# Side-chain replacements in a nanobody designed against a Dabb family protein

The target was a Dabb family protein from Actinomycetes, or possibly one domain of it.

Target sequence: MIRHIVLFRLAAEDDTQRREDAAEIASRLEALHSQIAGIESIRVDRDLGLVDGHWDLALVSEHEDNAALEAYQVHPLHKEAAAFIASVVSDRAVVDYAV

Starting nanobody (VHH) sequence: EVQLVESGGGLVQPGGSLRLSCAASGFEDFEYFPIHWVRRAPGKGEELVARIHIYRGYTYYADSVKGRFTISADISKNTAYLQMNSLRVEDTAVYYCARQGWWFSSSGSGLYLDHWGQGTLVTVSS

In silico complex, binder last:
Amino acid sequence: MIRHIVLFRLAAEDDTQRREDAAEIASRLEALHSQIAGIESIRVDRDLGLVDGHWDLALVSEHEDNAALEAYQVHPLHKEAAAFIASVVSDRAVVDYAV
Amino acid sequence: EVQLVESGGGLVQPGGSLRLSCAASGFEDFEYFPIHWVRRAPGKGEELVARIHIYRGYTYYADSVKGRFTISADISKNTAYLQMNSLRVEDTAVYYCARQGWWFSSSGSGLYLDHWGQGTLVTVSS
Repeated sequence: MIRHIVLFRLAAEDDTQRREDAAEIASRLEALHSQIAGIESIRVDRDLGLVDGHWDLALVSEHEDNAALEAYQVHPLHKEAAAFIASVVSDRAVVDYAV
Repeated sequence: EVQLVESGGGLVQPGGSLRLSCAASGFEDFEYFPIHWVRRAPGKGEELVARIHIYRGYTYYADSVKGRFTISADISKNTAYLQMNSLRVEDTAVYYCARQGWWFSSSGSGLYLDHWGQGTLVTVSS
């Protein structure tokens, strides 16, 4: 099983807009669980917001194997979510590891 | 084929103004791709000058250009702009526009700029 972790920085400065963008990222990504085969788990959570310099959001997903992760990443529905995410984030970091 | 074409560079005196354009073609949903202006001066590394998240209208500026440069976009023309006012000799560089790609393309950590223009030279000298 492959765990896929993505950290995001939100581009908005306004707190209300940051909350809305975070919620929409979570909604779009978590909806993929029922729409794309091979996703064992997927969730998006906000940083506590207590330490300057922390990233804003974490995606944690689990995929059956590397082929399932690749299929997820190129899926048209994931592409749609990724386009929205790109429009509202200013940075990302990624790690993939076996579990 | 995705293309970004910069224009509007040239020779200008200190205190002058230039407007750079970045015309995008070969892809849909222009407003979902943030556009970056990055400059490279001789003997120096890359500097992010400005970024626009077109869909939401979010902008970022380097401290070195705040108050002098303005980034904007015209969705109907698939074009981003950099208005450069009060130019200084240290603004002399090759200016590139670059597109922030979708992270699903697996390029790894950090900002992912998946397509770059060829650059336009801005020279600020008397």

The site on the target comprised a helical stretch from H78 to V88, the following strand from S90 to V94, and a neighboring patch formed by loop residues A11 and A12 and helical residues Q17 and D21. The binder's CDR1 lay against the helical stretch, CDR2 reached from its end to the patch, and CDR3 met both helix and strand. Numbering is sequential along each chain and follows no antibody scheme.

Each step applied replacements to the best design so far, termed the parent sequence. All structures and binding changes were computational predictions rather than laboratory measurements.

1. Y58W in CDR2 and G110E in CDR3 together made predicted binding much weaker. Binder Y58 had rested against target A11, A12 and Q17 and hydrogen-bonded to Q17 and D21, while binder G110 had shared a backbone hydrogen bond with target R92. The variant could not be placed reliably. Tryptophan is bulkier than tyrosine and lacks its hydroxyl, which may have spoiled the fit, although G110E could also have contributed.

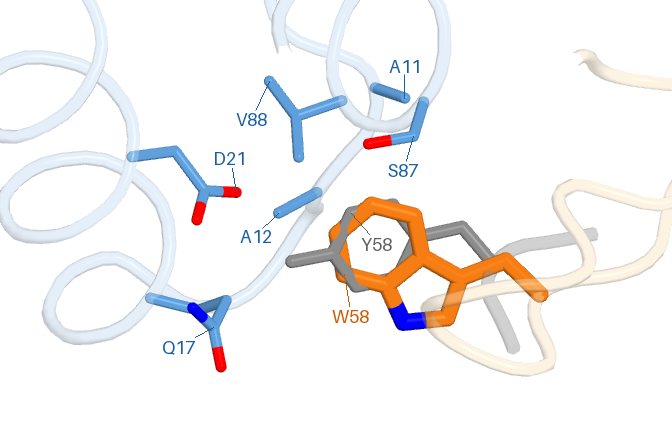
Y58W is shown near target A11, A12, Q17 and D21, with the old side chain in gray, the new one in orange and target residues in blue. Each close-up shows one of several predicted models, with close polar atoms joined by dashes; only those that persist from model to model count as bonds in the text.

2. With H53N in CDR2 and Q100E in CDR3, computed binding went down sharply. Binder H53 had contacted target A11 and hydrogen-bonded to the backbone of target S87, and binder Q100 had bonded to the backbone of target V89. No dependable complex emerged. Asparagine may have been too short to reach the main chain, and charged glutamate, unlike glutamine, cannot donate a hydrogen bond to a carbonyl.

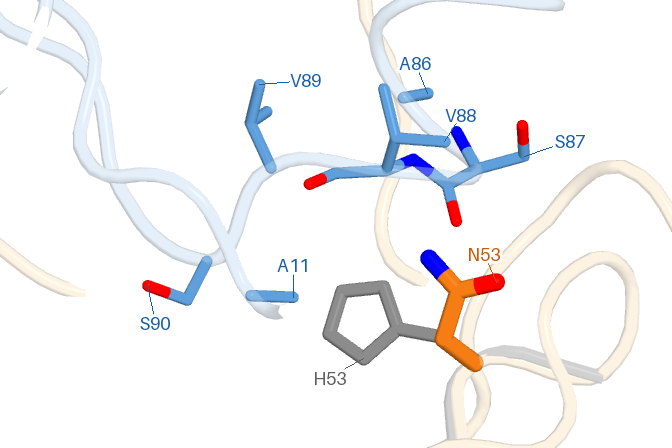
H53N is overlaid on the parent pose beside target A11, A86, S87 and V89.

3. The CDR2 pair R56Q and Y58R was computed to be strongly unfavorable. Binder R56 had formed salt bridges with target D21 and E24 and leaned on target V88. Glutamine removed that charge, while arginine substituted a flexible chain for the ring at binder position 58. The variant's placement was uncertain, and a positive charge two positions along apparently could not stand in for the original arrangement.

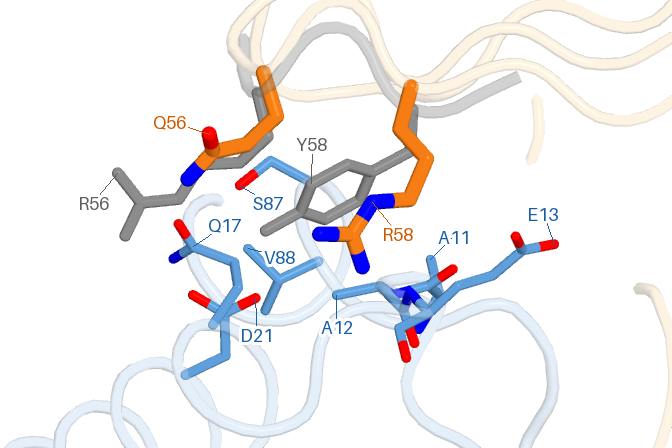
R56Q and Y58R are superimposed on the parent pose near target A12, Q17, D21 and V88.

4. Y55I in CDR2 and F104N in CDR3 left predicted binding essentially unchanged, and neither was kept. Binder position 55 only brushed the target before and after. Binder F104 had lain against target H78, K79 and A82, whereas asparagine merely grazed target R92. Binder Y32 also lost its packing with target S87, and binder R56 its salt bridge with target E24, suggesting that these contacts were dispensable.

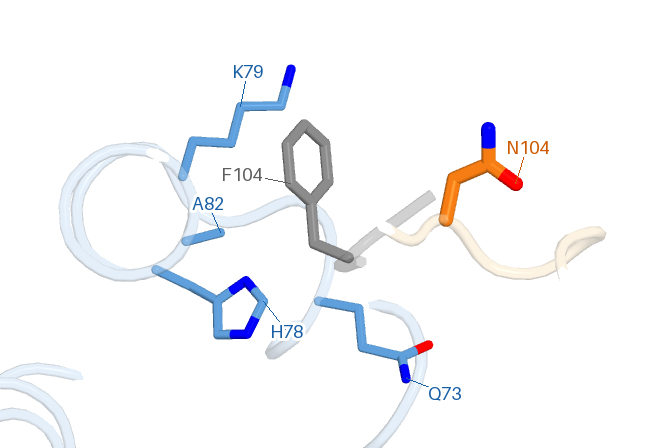
F104N is shown with target Q73, H78, K79 and A82.

5. The variant carrying R56K in CDR2 and W103E in CDR3 outperformed the parent sequence in silico. Lysine kept the salt bridge with target D21 and the contact with V88, though not the bridge to E24. Glutamate gave up tryptophan's packing against target F8 and R92 but retained the backbone hydrogen bond to R92. An acid near that arginine may have been electrostatically helpful, but the contacts did not explain the gain. Both replacements were carried forward.

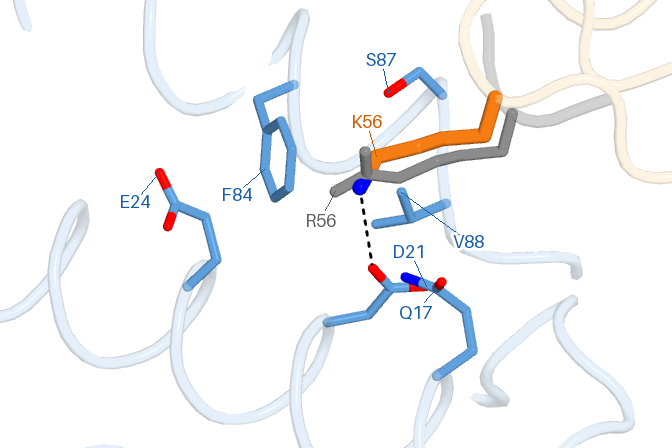
R56K is shown among target D21, E24, F84 and V88.

6. K56N combined with G110H greatly diminished predicted binding. Neutral asparagine could not reproduce the salt bridge from binder K56 to target D21, and histidine added bulk where binder G110 had paired with the backbone of target R92. Without a trustworthy model of the complex, either change remained a plausible cause.

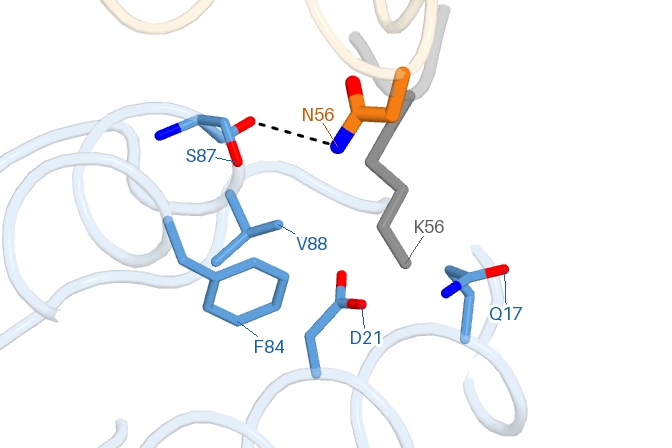
K56N is shown near target Q17, D21 and V88.

7. Computed binding went far down with K56G and G110L. Glycine removed both the charge that met target D21 and the aliphatic stem that lay on target V88, while leucine placed a branched side chain at the backbone contact with target R92. The binder's position was unresolved. As in steps 3 and 6, the decline accompanied loss of the cation at binder position 56.

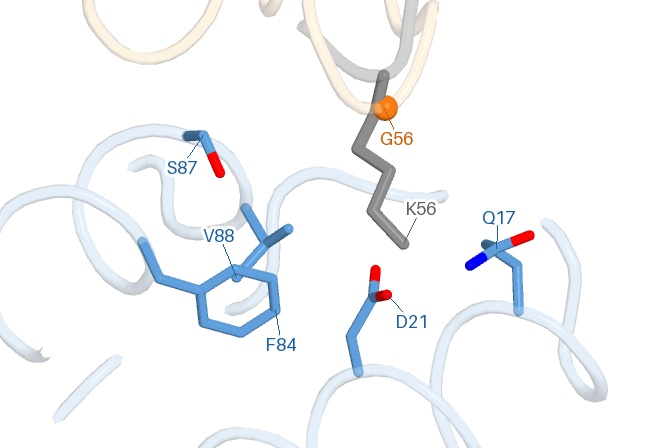
K56G is shown near target D21, S87 and V88.

8. Y58W, paired with S109M in CDR3, gave much weaker predicted binding. In the parent sequence, binder Y58 fitted among target A11, A12, Q17 and V88 and hydrogen-bonded to Q17 and D21, whereas binder S109 only skimmed target R92 and A93. No reliable arrangement was found. Since step 1 shared Y58W, the larger indole was the likelier cause.

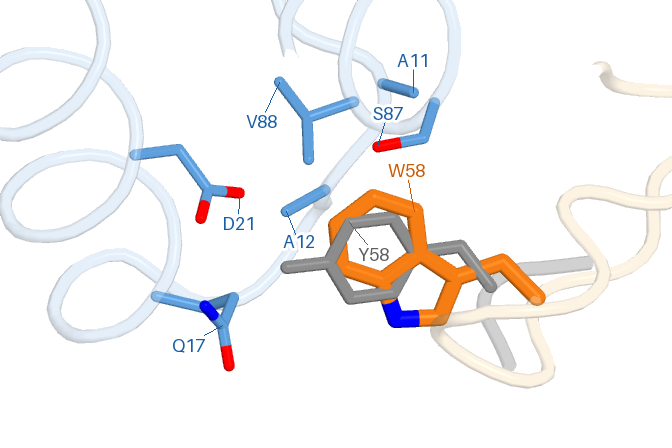
Y58W is shown with target A11, A12, Q17, D21 and V88.

9. The CDR3 replacements G110L and Y112G were computed to be roughly neutral and were not retained. Neither new residue held a persistent contact, so the backbone bond from binder G110 to target R92 disappeared, as did the faint touch of binder Y112 on that arginine. Binder W102 also left target A83. Tolerance of G110L here pointed to K56G as the problem in step 7, unless Y112G had made room for the leucine.

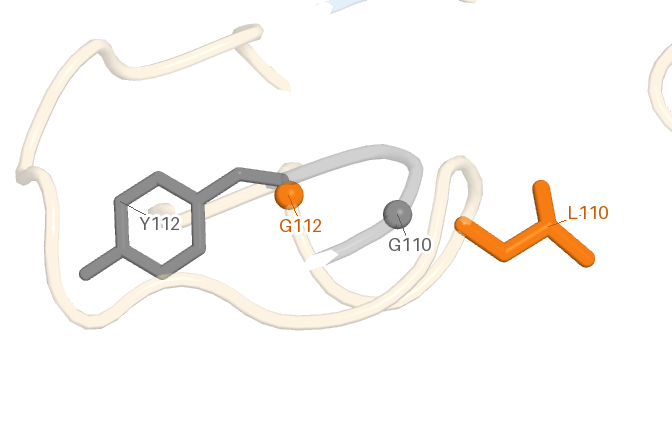
G110L and Y112G are shown with the parent binder laid onto the new pose and no target residue close enough to draw.

10. Y32M in CDR1 and Y55T in CDR2 made little difference to computed binding. Binder Y32 had covered target A83, F84 and S87, and binder Y55 had rested on S87, but their replacements made only glancing contact. Meanwhile, binder W102 traded target A83 for F8, I85 and R92, and binder F104 lost target F8 and H78. Either the tyrosines contributed little or this repacking offset their loss. The parent sequence stood.

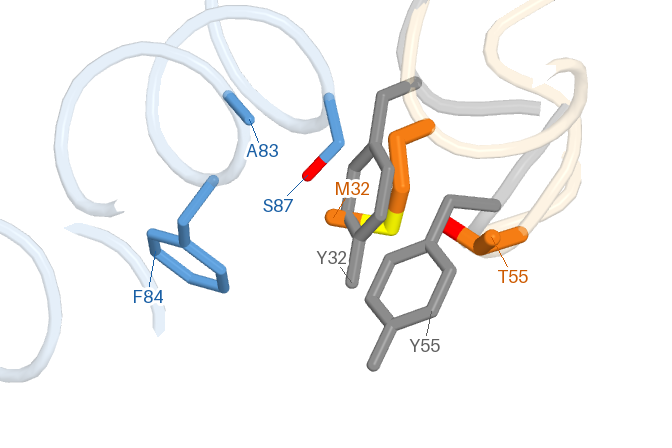
Y32M and Y55T are shown beside target A83, F84 and S87.

11. A variant with F104W and G108E in CDR3 performed on a par with the parent sequence in silico and was set aside. Binder F104 had nestled against target F8, H78, A82 and R92, whereas tryptophan scarcely reached target Q73. Binder E108 gained a backbone hydrogen bond to target R92, binder S109 bonded to the backbone of target V94, and binder Y32 lost target A83. The added bonds along the strand may have balanced the lost packing.

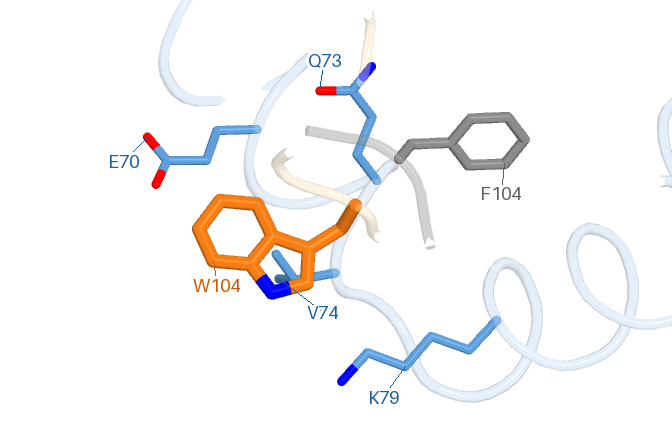
F104W is shown near target E70, Q73, V74 and K79, with the parent binder laid onto the new pose.

12. K56L with F104G was computed to be highly unfavorable. Leucine offered a nonpolar surface for target V88 but no charge for target D21, and glycine removed the ring that had met target F8, H78, A82 and R92. The complex could not be modelled with confidence. Because binder position 104 had tolerated other residues, the missing salt bridge seemed the better explanation, though glycine might also have loosened CDR3.

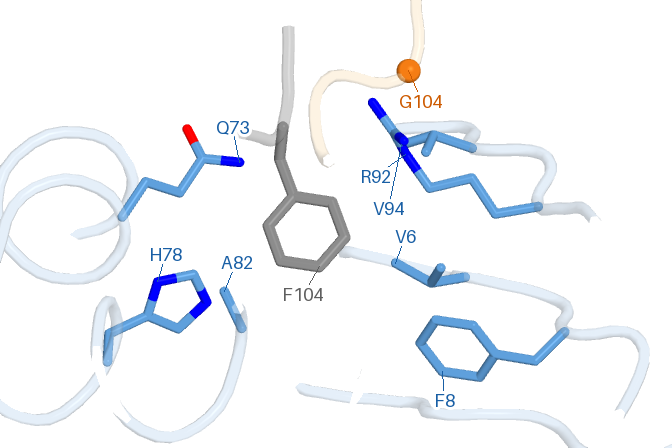
F104G is overlaid on the parent pose among target F8, H78, A82 and R92.

13. Predicted binding held about steady after S109R and Y112R in CDR3, and the parent sequence was retained. Both original residues had only fringe contact with the target strand. Binder R109 still grazed target R92, binder R112 found no lasting partner, and binder L111 gained packing against R92. These peripheral positions probably left the new charges exposed to solvent.

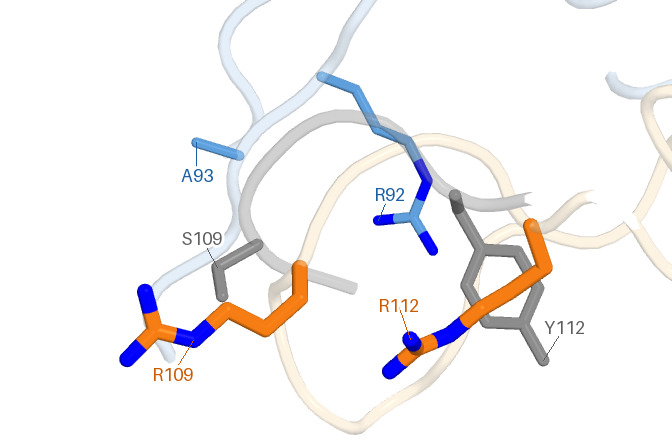
S109R and Y112R are shown beside target R92 and A93.

14. Y55F and Y58A in CDR2 drove computed binding steeply down. Phenylalanine preserved the ring that had rested on target S87, but alanine could neither fill the space among target A11, A12, Q17 and V88 nor supply side-chain hydrogen bonds to Q17 and D21. No credible placement resulted. Given the earlier tolerance at binder position 55, Y58A was the more probable cause.

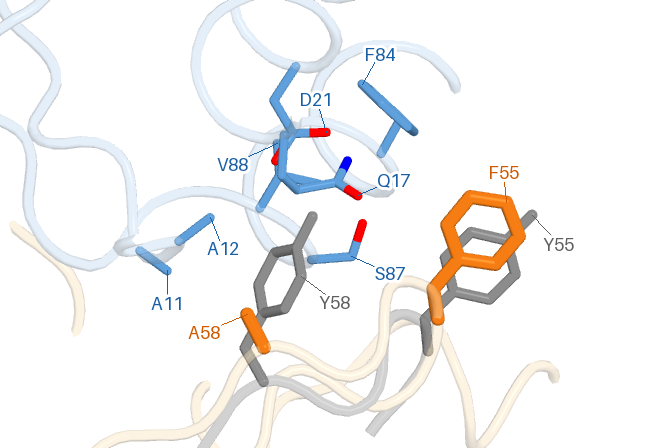
Y58A and Y55F are shown with target A12, Q17, D21, F84 and S87.

15. The combination of Y58V and Y112W underperformed in silico by a wide margin. Valine made no sustained contact where the tyrosine had been, and the binder shifted. Binder W112 settled against target V89 through R92, but binder H53 lost target A11 and its bond to the S87 backbone, and binder K56 lost its salt bridge with target D21. New packing on the strand apparently could not compensate for disengaging these CDR2 residues.

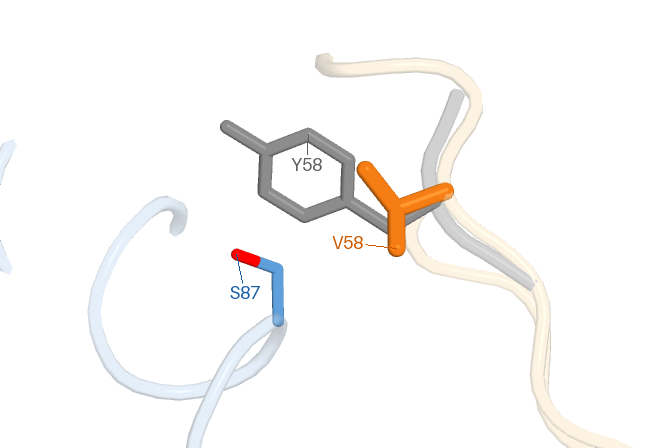
Y58V is shown near target S87, with the parent binder laid onto the new pose.

16. H53Q in CDR2 and G108S in CDR3 were predicted to boost binding greatly, and both entered the parent sequence. Histidine had hydrogen-bonded to the backbone of target S87, whereas glutamine bonded to the backbone of target A86 and V89 while still resting on S87. Binder K56 also gained contact with S87, although binder Y58, Q100 and F104 lost their interactions with target A11, V89 and F8, respectively. Binder S108 only brushed target R92, so glutamine's long, flexible amide side chain plausibly mattered more, but the replacements were not tested separately.

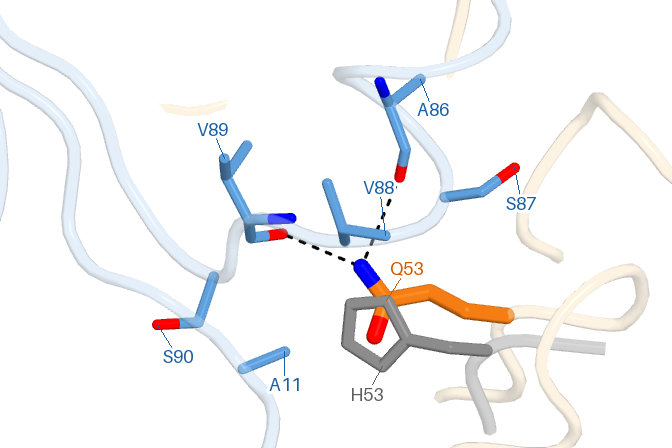
H53Q is shown among target A86, S87, V88 and V89.

17. Predicted binding was far weaker with Y58Q in CDR2 and L111Q in CDR3. Binder Y58 had contacted target A12, Q17 and V88 and hydrogen-bonded to Q17 and D21, while binder L111 had lain along target S90 and D91. The variant had no well-defined position. Glutamine can form hydrogen bonds, but probably reproduced neither the flat ring of tyrosine nor the nonpolar surface of leucine.

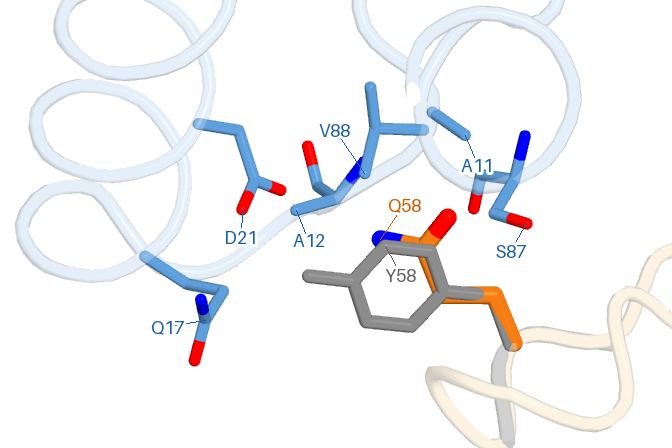
Y58Q is superimposed on the parent pose near target A12, Q17, D21 and V88.

The best design overall came from step 16. It carried H53Q, R56K, W103E and G108S, and its predicted binding was much stronger than that of the starting nanobody, with a confidently modelled interface.

Final sequence: EVQLVESGGGLVQPGGSLRLSCAASGFEDFEYFPIHWVRRAPGKGEELVARIQIYKGYTYYADSVKGRFTISADISKNTAYLQMNSLRVEDTAVYYCARQGWEFSSSSSGLYLDHWGQGTLVTVSS

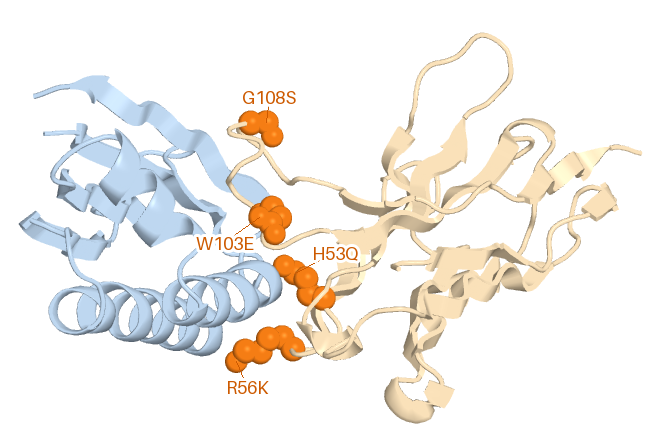
The whole final complex is shown with the target in pale blue, the binder in pale orange and the side chains that differ from the start as orange spheres.

Because replacements always came in pairs, the preferences at single positions remained inferences. The predictions favored a binder anchored through CDR2, with tyrosine at 58 to combine ring packing with hydrogen bonds to target Q17 and D21, lysine or arginine at 56 to pair with target D21 and cover V88, and glutamine at 53 to engage the target backbone where the helix ends. In the best design, CDR3 supported this anchor, with binder W102 on the target helix, binder E103 and G110 making backbone bonds to target R92, and binder L111 along the strand.

Binder positions 32, 55, 104, 108, 109, 110 and 112 each accepted at least one replacement with little computed effect, and position 103 did not need an aromatic ring. The predictions argued most consistently against removing the positive charge at binder position 56 or exchanging binder Y58 for any residue tried, whether larger, smaller, polar or charged. They also disfavored combining a short amide at binder position 53 with an acid at 100.